Substitutions in a minibinder against a DUF952 protein

Our target is a bacterial DUF952 domain-containing protein, with this sequence: MSDRIIYHITSAQEWDLAQSQGEYEPRQFAAEGFIHCSHAHQLEAVMKRFFQGQTDLVVLEINSAALKCDVIEENLEGGAELYPHIYGKLPLDAVIDCKYF

We start from this 84-residue minibinder: MSLEEAKRDFARKLDAILEEGRETFRKHPSILPYGRERFMYQFYNTMYFYEEQGISEEDLEELKEKFERRADRVIEELAEELAR

The two are predicted to dock like this:
Amino acid sequence: MSDRIIYHITSAQEWDLAQSQGEYEPRQFAAEGFIHCSHAHQLEAVMKRFFQGQTDLVVLEINSAALKCDVIEENLEGGAELYPHIYGKLPLDAVIDCKYF
Amino acid sequence: MSLEEAKRDFARKLDAILEEGRETFRKHPSILPYGRERFMYQFYNTMYFYEEQGISEEDLEELKEKFERRADRVIEELAEELAR
Repeated sequence: MSDRIIYHITSAQEWDLAQSQGEYEPRQFAAEGFIHCSHAHQLEAVMKRFFQGQTDLVVLEINSAALKCDVIEENLEGGAELYPHIYGKLPLDAVIDCKYF
Repeated sequence: MSLEEAKRDFARKLDAILEEGRETFRKHPSILPYGRERFMYQFYNTMYFYEEQGISEEDLEELKEKFERRADRVIEELAEELAR
């Protein structure tokens, strides 16, 4: 697995809208200014803590090397782990795969 | 952990959040416009780890209001510093 591959969890509705519009800007980004991401090994914990009971989710696989904005590895989530945060819009060509749940 | 220890530990983590934020905004000044929302995201995420410790709603609101005032001061100070 590439160290440049990071993951983002969003709704199927937001992802479908992004594909029709040609860019991804979730409501969370508009309010907070960043897109929260995870490394592969962090996904299960993030799903349990932040997305428990939610359906119609999509996990986006992102090539962070394709991003032109700041990607900052930091702890904004209050625990013991650092997570990647994208401080800008996510261009669709940085998304290399997606998985619907 | 006792209730009083939990409140002190929470307050110490909030202090650390503010100081780390100063360092981050200096290193990445482009993110400062999102600073208020970023600090509040950290507050609620930190609070999550104390939800079972029995801190009263009144004490949580006091911690939140104090943190909000301090966060606003940090952001204002950094905005002035980076404009120089």

Every structure and every effect of a substitution here is predicted by computation, not measured.

We begin with T24L/S30A/E37L, and the predicted change in binding is a large decrease. In the starting binder, E37 on helix 2 rests against target A31 and E32, while T24 and S30 only graze target E74 and D70, respectively. With all three made nonpolar, the binder has no reliable placement, and we cannot single out a culprit. The starting design remains the current lead.

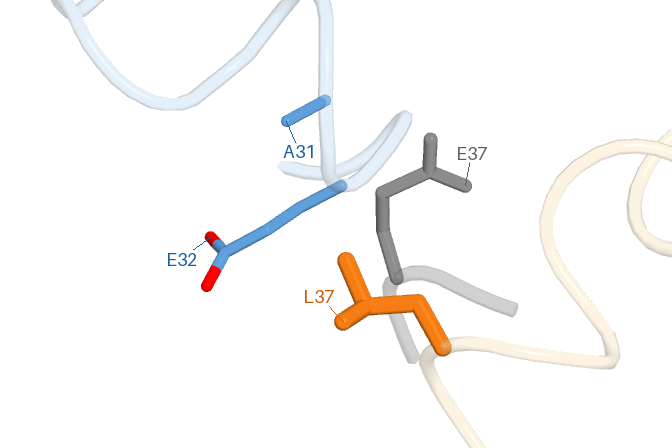
E37L beside target A31 and E32, with the old side chain gray, the new one orange and target residues blue. In every panel, a dashed line is a polar contact in that particular model; some don't hold up in repeat predictions, and the text doesn't count them.

S30R may make the binder more potent than the current lead, according to the prediction. Where serine on helix 2 hardly reaches target D70, arginine forms a salt bridge with it and a hydrogen bond to the backbone of target K68. Binder I31 also settles against D70. A long, positive side chain seems to suit this target loop, and we carry S30R forward.

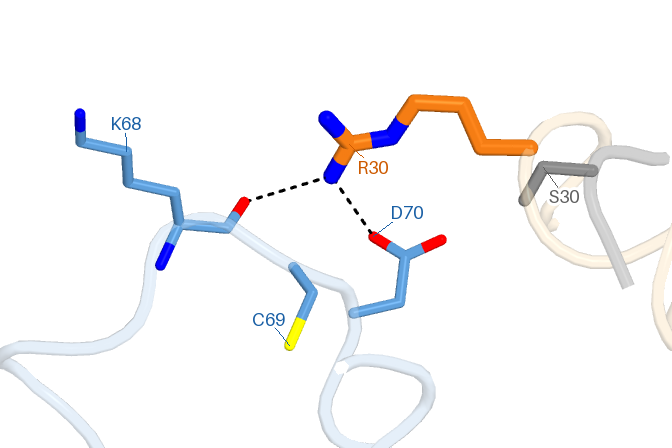
S30R beside target K68, C69 and D70.

Y41R appears highly detrimental to predicted binding. The binder's tyrosine, midway along helix 2, lies against target E32, F34, L76 and E77 and donates a hydrogen bond to E77. Arginine might look like a match for those glutamates, yet no dependable complex emerges. The ring's fit against nonpolar F34 and L76 probably matters more than added charge.

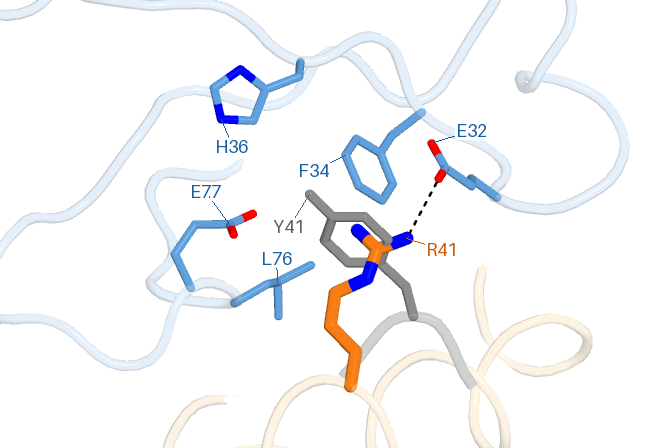
Y41R among target E32, F34, H36, L76 and E77.

Basically, E37P pushes predicted binding downward. Proline touches target A31 and E32 just as glutamate does, but binder Y34 leaves target F29, and binder Y41 loses its hydrogen bond to target E77. Proline constrains the backbone, so it may nudge its neighbours in this version of the helix.

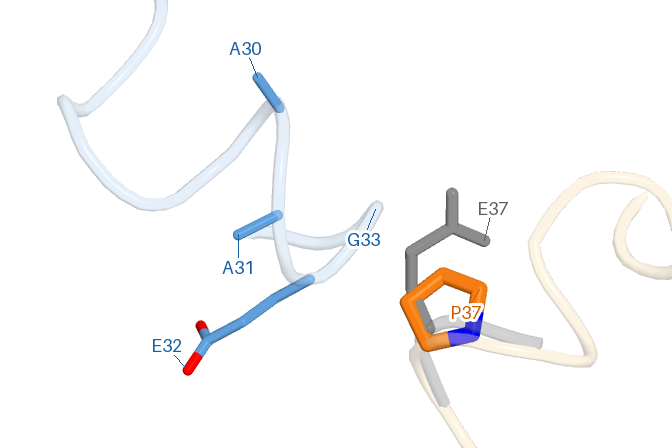
E37P beside target A30, A31, E32 and G33.

For R30E, the computed change in binding is a steep drop. The salt bridge to target D70 and the hydrogen bond to the target's K68 backbone both disappear, and a negative side chain now sits near that aspartate. Repulsion is a likely contributor, consistent with the earlier gain from arginine.

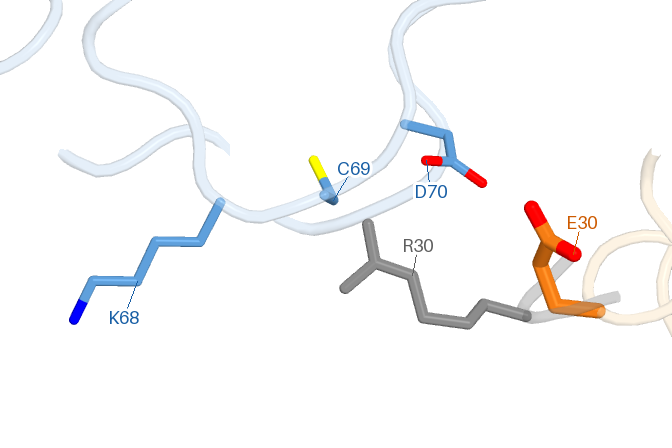
R30E next to target K68, C69 and D70.

R30Q/R38I/Q42P may leave the binder far less potent in the model, which finds no trustworthy arrangement. Besides the binder's R30 salt bridge, we give up R38, which pairs with target E74, hydrogen-bonds to target Y87 and leans on target L76. Binder Q42, also against L76, becomes a proline that could distort helix 2. Any of these might be responsible.

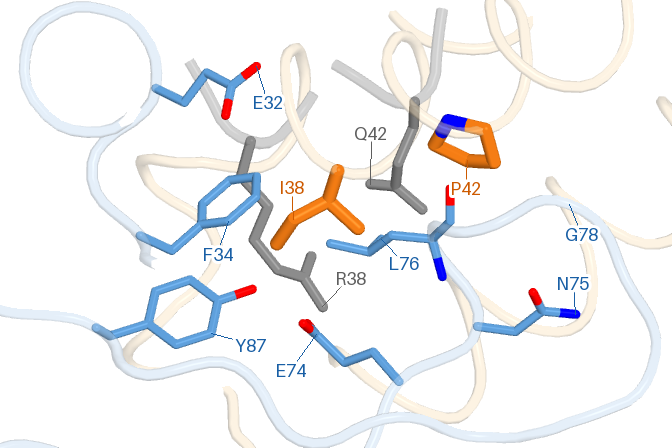
R38I and Q42P, with target residues including F34, E74, L76 and Y87.

N45V appears very harmful to modelled binding. At this helix 2 position, both asparagine and valine lie against target E77, and the only other difference is that binder Y41 gains contact with target H36. The contacts do not explain so large a loss.

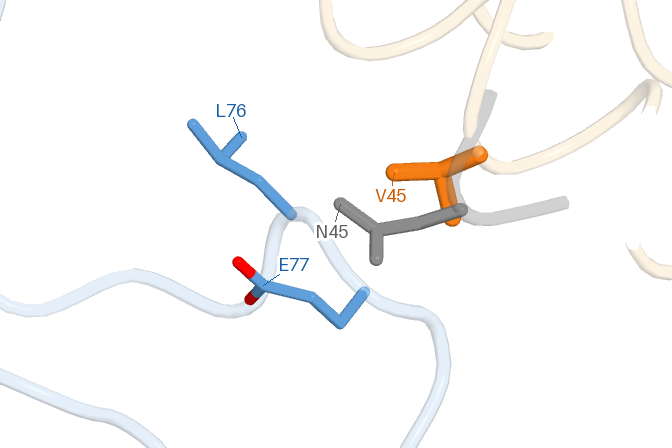
N45V beside target L76 and E77.

Basically, H28M/I31L/Y34S drives predicted binding sharply downward. In the binder's loop, methionine keeps histidine's contact with target I72 and adds target Y87. Binder L31 retains Y87 but loses target D70 and I72. Binder Y34 spans target F29, G33 and Y87, whereas serine merely brushes target A31. The whole binder shifts, plausibly because this nonpolar patch fits less well, though the three effects cannot be separated.

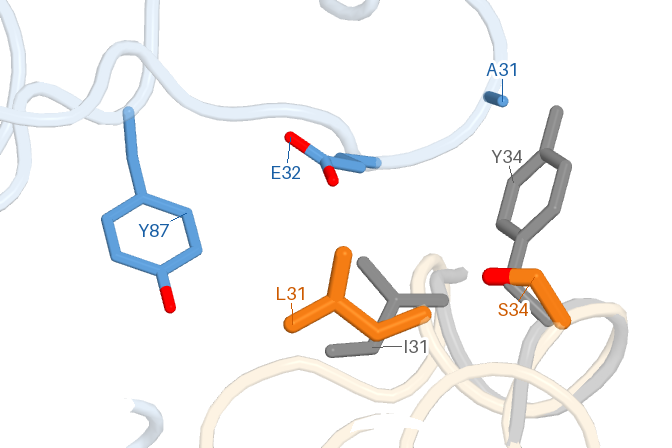
I31L and Y34S near target A31, E32 and Y87, with the old binder laid onto the new pose.

With D15E/R30S/N45V, the expected change in binding is a large decrease. Binder position 15, on helix 1, has no lasting target contact either way. Binder S30 hydrogen-bonds to target D70 but cannot form the salt bridge, and V45 still meets target E77. Serine at 30 and valine at 45 have each compared poorly with the current lead, so both may contribute.

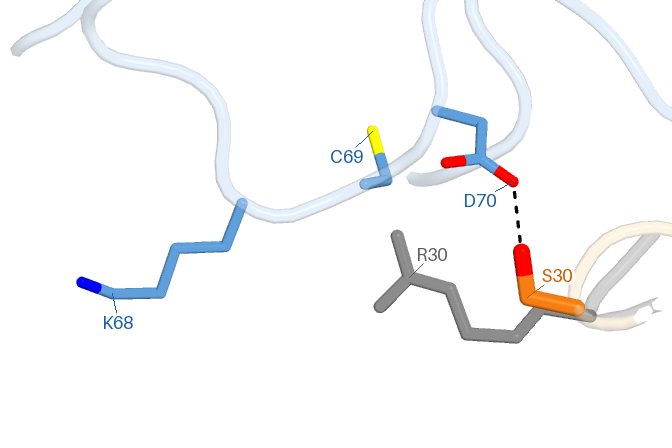
R30S beside target K68, C69 and D70.

Y34L/R38E/Y41Q is predicted to render the binder much less potent, with no convincing way to dock. Helix 2 loses the rings that cover target F29 and F34, and an acid replaces the arginine paired with target E74. Lost packing and charge repulsion are both reasonable suspects.

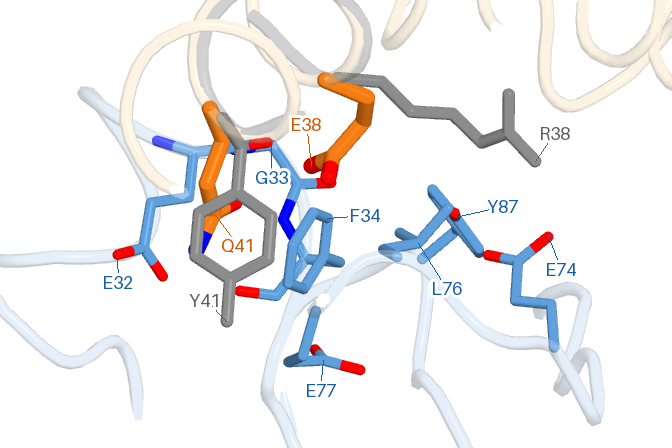
Y41Q and R38E near target F34, E74, L76, E77 and Y87, with the variant laid onto the earlier design's pose.

T24Y/R38K/F49H appears severely detrimental to computed binding, and the binder's placement becomes uncertain. Lysine keeps the charge at binder position 38, but may not reach both target E74 and Y87 as arginine's broad tip does. We also add bulk at position 24, near target E74, and replace the phenylalanine touching target G78, so lysine cannot take all the blame.

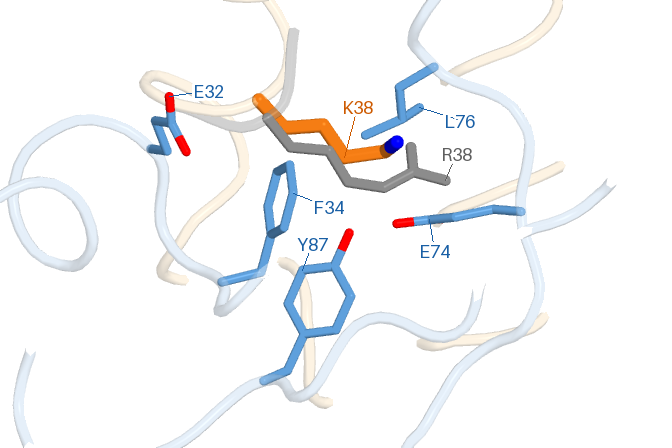
R38K among target E32, F34, E74, L76 and Y87.

Basically, E20Q moves predicted binding nowhere. It removes a negative charge on binder helix 1 close to target E74, and glutamine finds no steady partner. Elsewhere, binder N45 gains a hydrogen bond to target R49, while binder R30 loses its bond to the target's K68 backbone. These changes may offset one another. The current lead still carries only S30R.

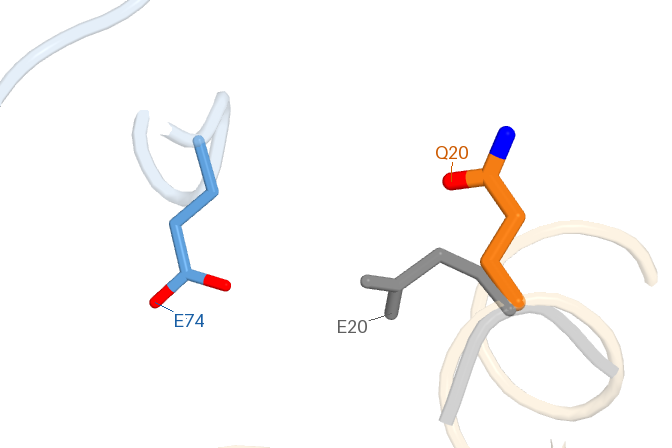
E20Q beside target E74.

For E37P/Y44R/L63F, the predicted change in binding is an increase. Binder P37 now sits against target E32 and G33, where glutamate meets A31 and E32. Binder Y44 has no steady contact, but R44 reaches the backbone of target A31 with a hydrogen bond. Position 63, on binder helix 3, stays off the interface. Since proline alone is unfavorable, its companions presumably make the difference, although neither is tested separately. All three join the current lead.

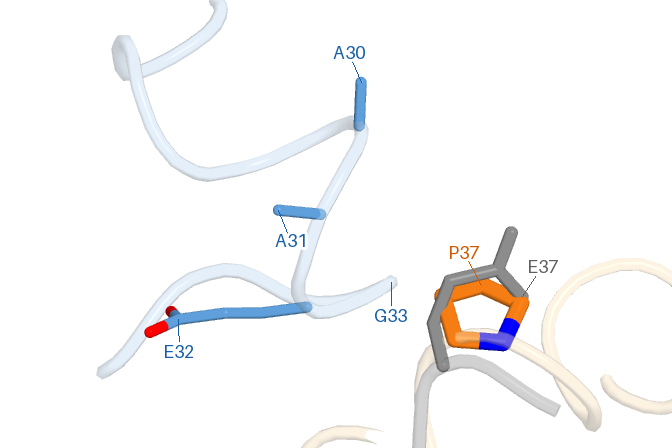
E37P alongside target A30, A31, E32 and G33.

I31L/Y34V/R38L may render the binder far less potent than this new lead, as the prediction yields no credible complex. All three original binder residues touch target Y87. Valine is much smaller than tyrosine, and leucine at 38 can form neither the salt bridge to target E74 nor the hydrogen bond to Y87. Being nonpolar is apparently not enough here.

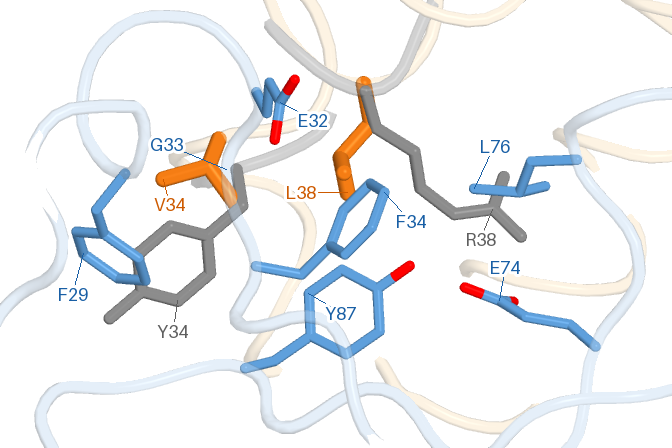
R38L and Y34V near target F29, G33, E74, L76 and Y87, with the variant laid onto the earlier design's pose.

E20D/Y34F/R38Y appears strongly detrimental to predicted binding, again without a reliable placement. The binder keeps an acid at 20 and a ring at 34, so the most drastic chemical change is losing the arginine that pairs with target E74. Every variant replacing binder R38 fares badly, but always alongside other substitutions, so its importance remains an inference.

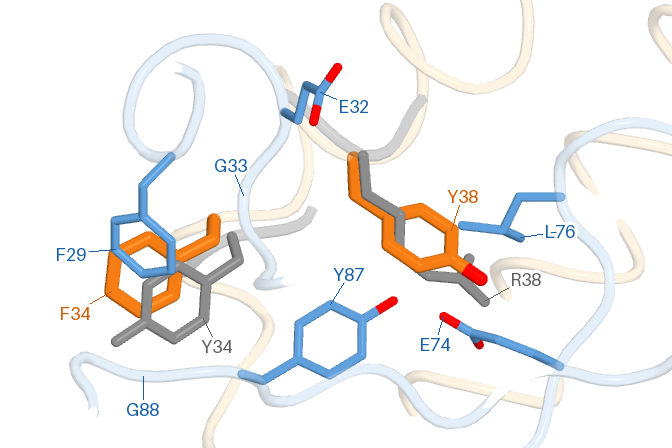
R38Y and Y34F near target F29, G33, E74 and Y87, with the variant laid onto the earlier design's pose.

Basically, N45V/Y48E/E52A pushes predicted binding upward. In the current lead, binder N45 only skims target L76 and E77, while valine nestles against E77. Binder positions 48 and 52, farther along helix 2, have no steady target contact before or after. Recall that valine makes the same contact in two much poorer variants, so that contact does not explain the gain. The accompanying substitutions or the altered lead may matter. We keep all three.

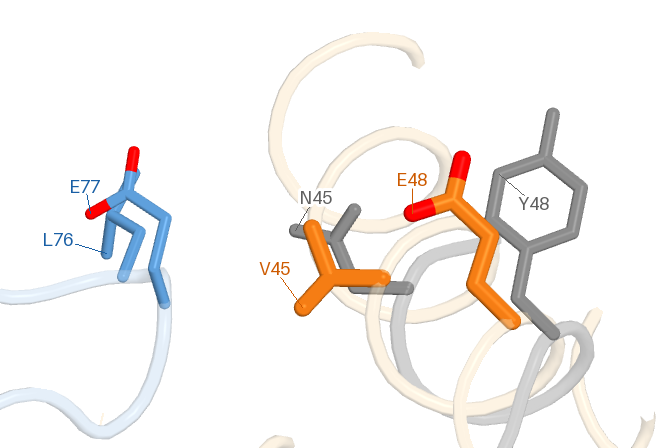
N45V and Y48E with target L76 and E77.

The best design overall is therefore S30R/E37P/Y44R/N45V/Y48E/E52A/L63F, which has a confidently modelled interface and is predicted to bind far better than the start. Here is its sequence: MSLEEAKRDFARKLDAILEEGRETFRKHPRILPYGRPRFMYQFRVTMEFYEAQGISEEDLEEFKEKFERRADRVIEELAEELAR

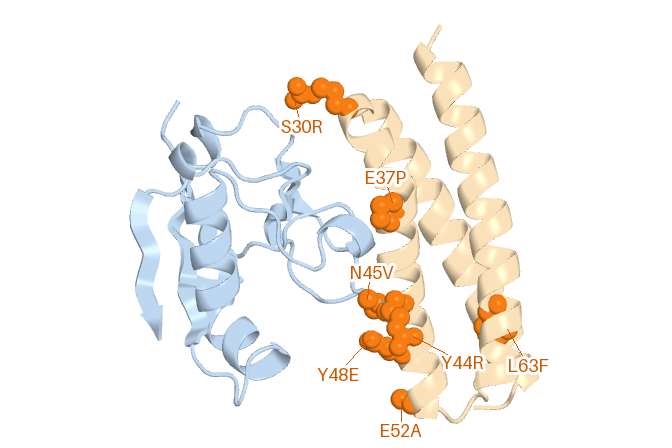
The whole final complex, with the target pale blue, the binder pale orange and side chains that differ from the start as orange spheres.

So what does this target want? The predictions favor an interface carried by binder helix 2, with arginine at 30 for target D70 and the K68 backbone, and arginine at 38 for target E74 and Y87. They favor tyrosine at 41, lying across target F34 and L76 and bonding to E77. Isoleucine at 31 and tyrosine at 34 supply packing around target I72, Y87 and F29, though the evidence for these, as for position 38, comes from combined substitutions.

Proline at binder position 37 and valine at 45 are favored only in combination, in designs that also have arginine at 44, and each is unfavorable alone. The predictions argue against an acid facing target D70, against trading the ring at 41 for a positive charge, and against sets of substitutions that remove the binder's R38 or shrink its Y34.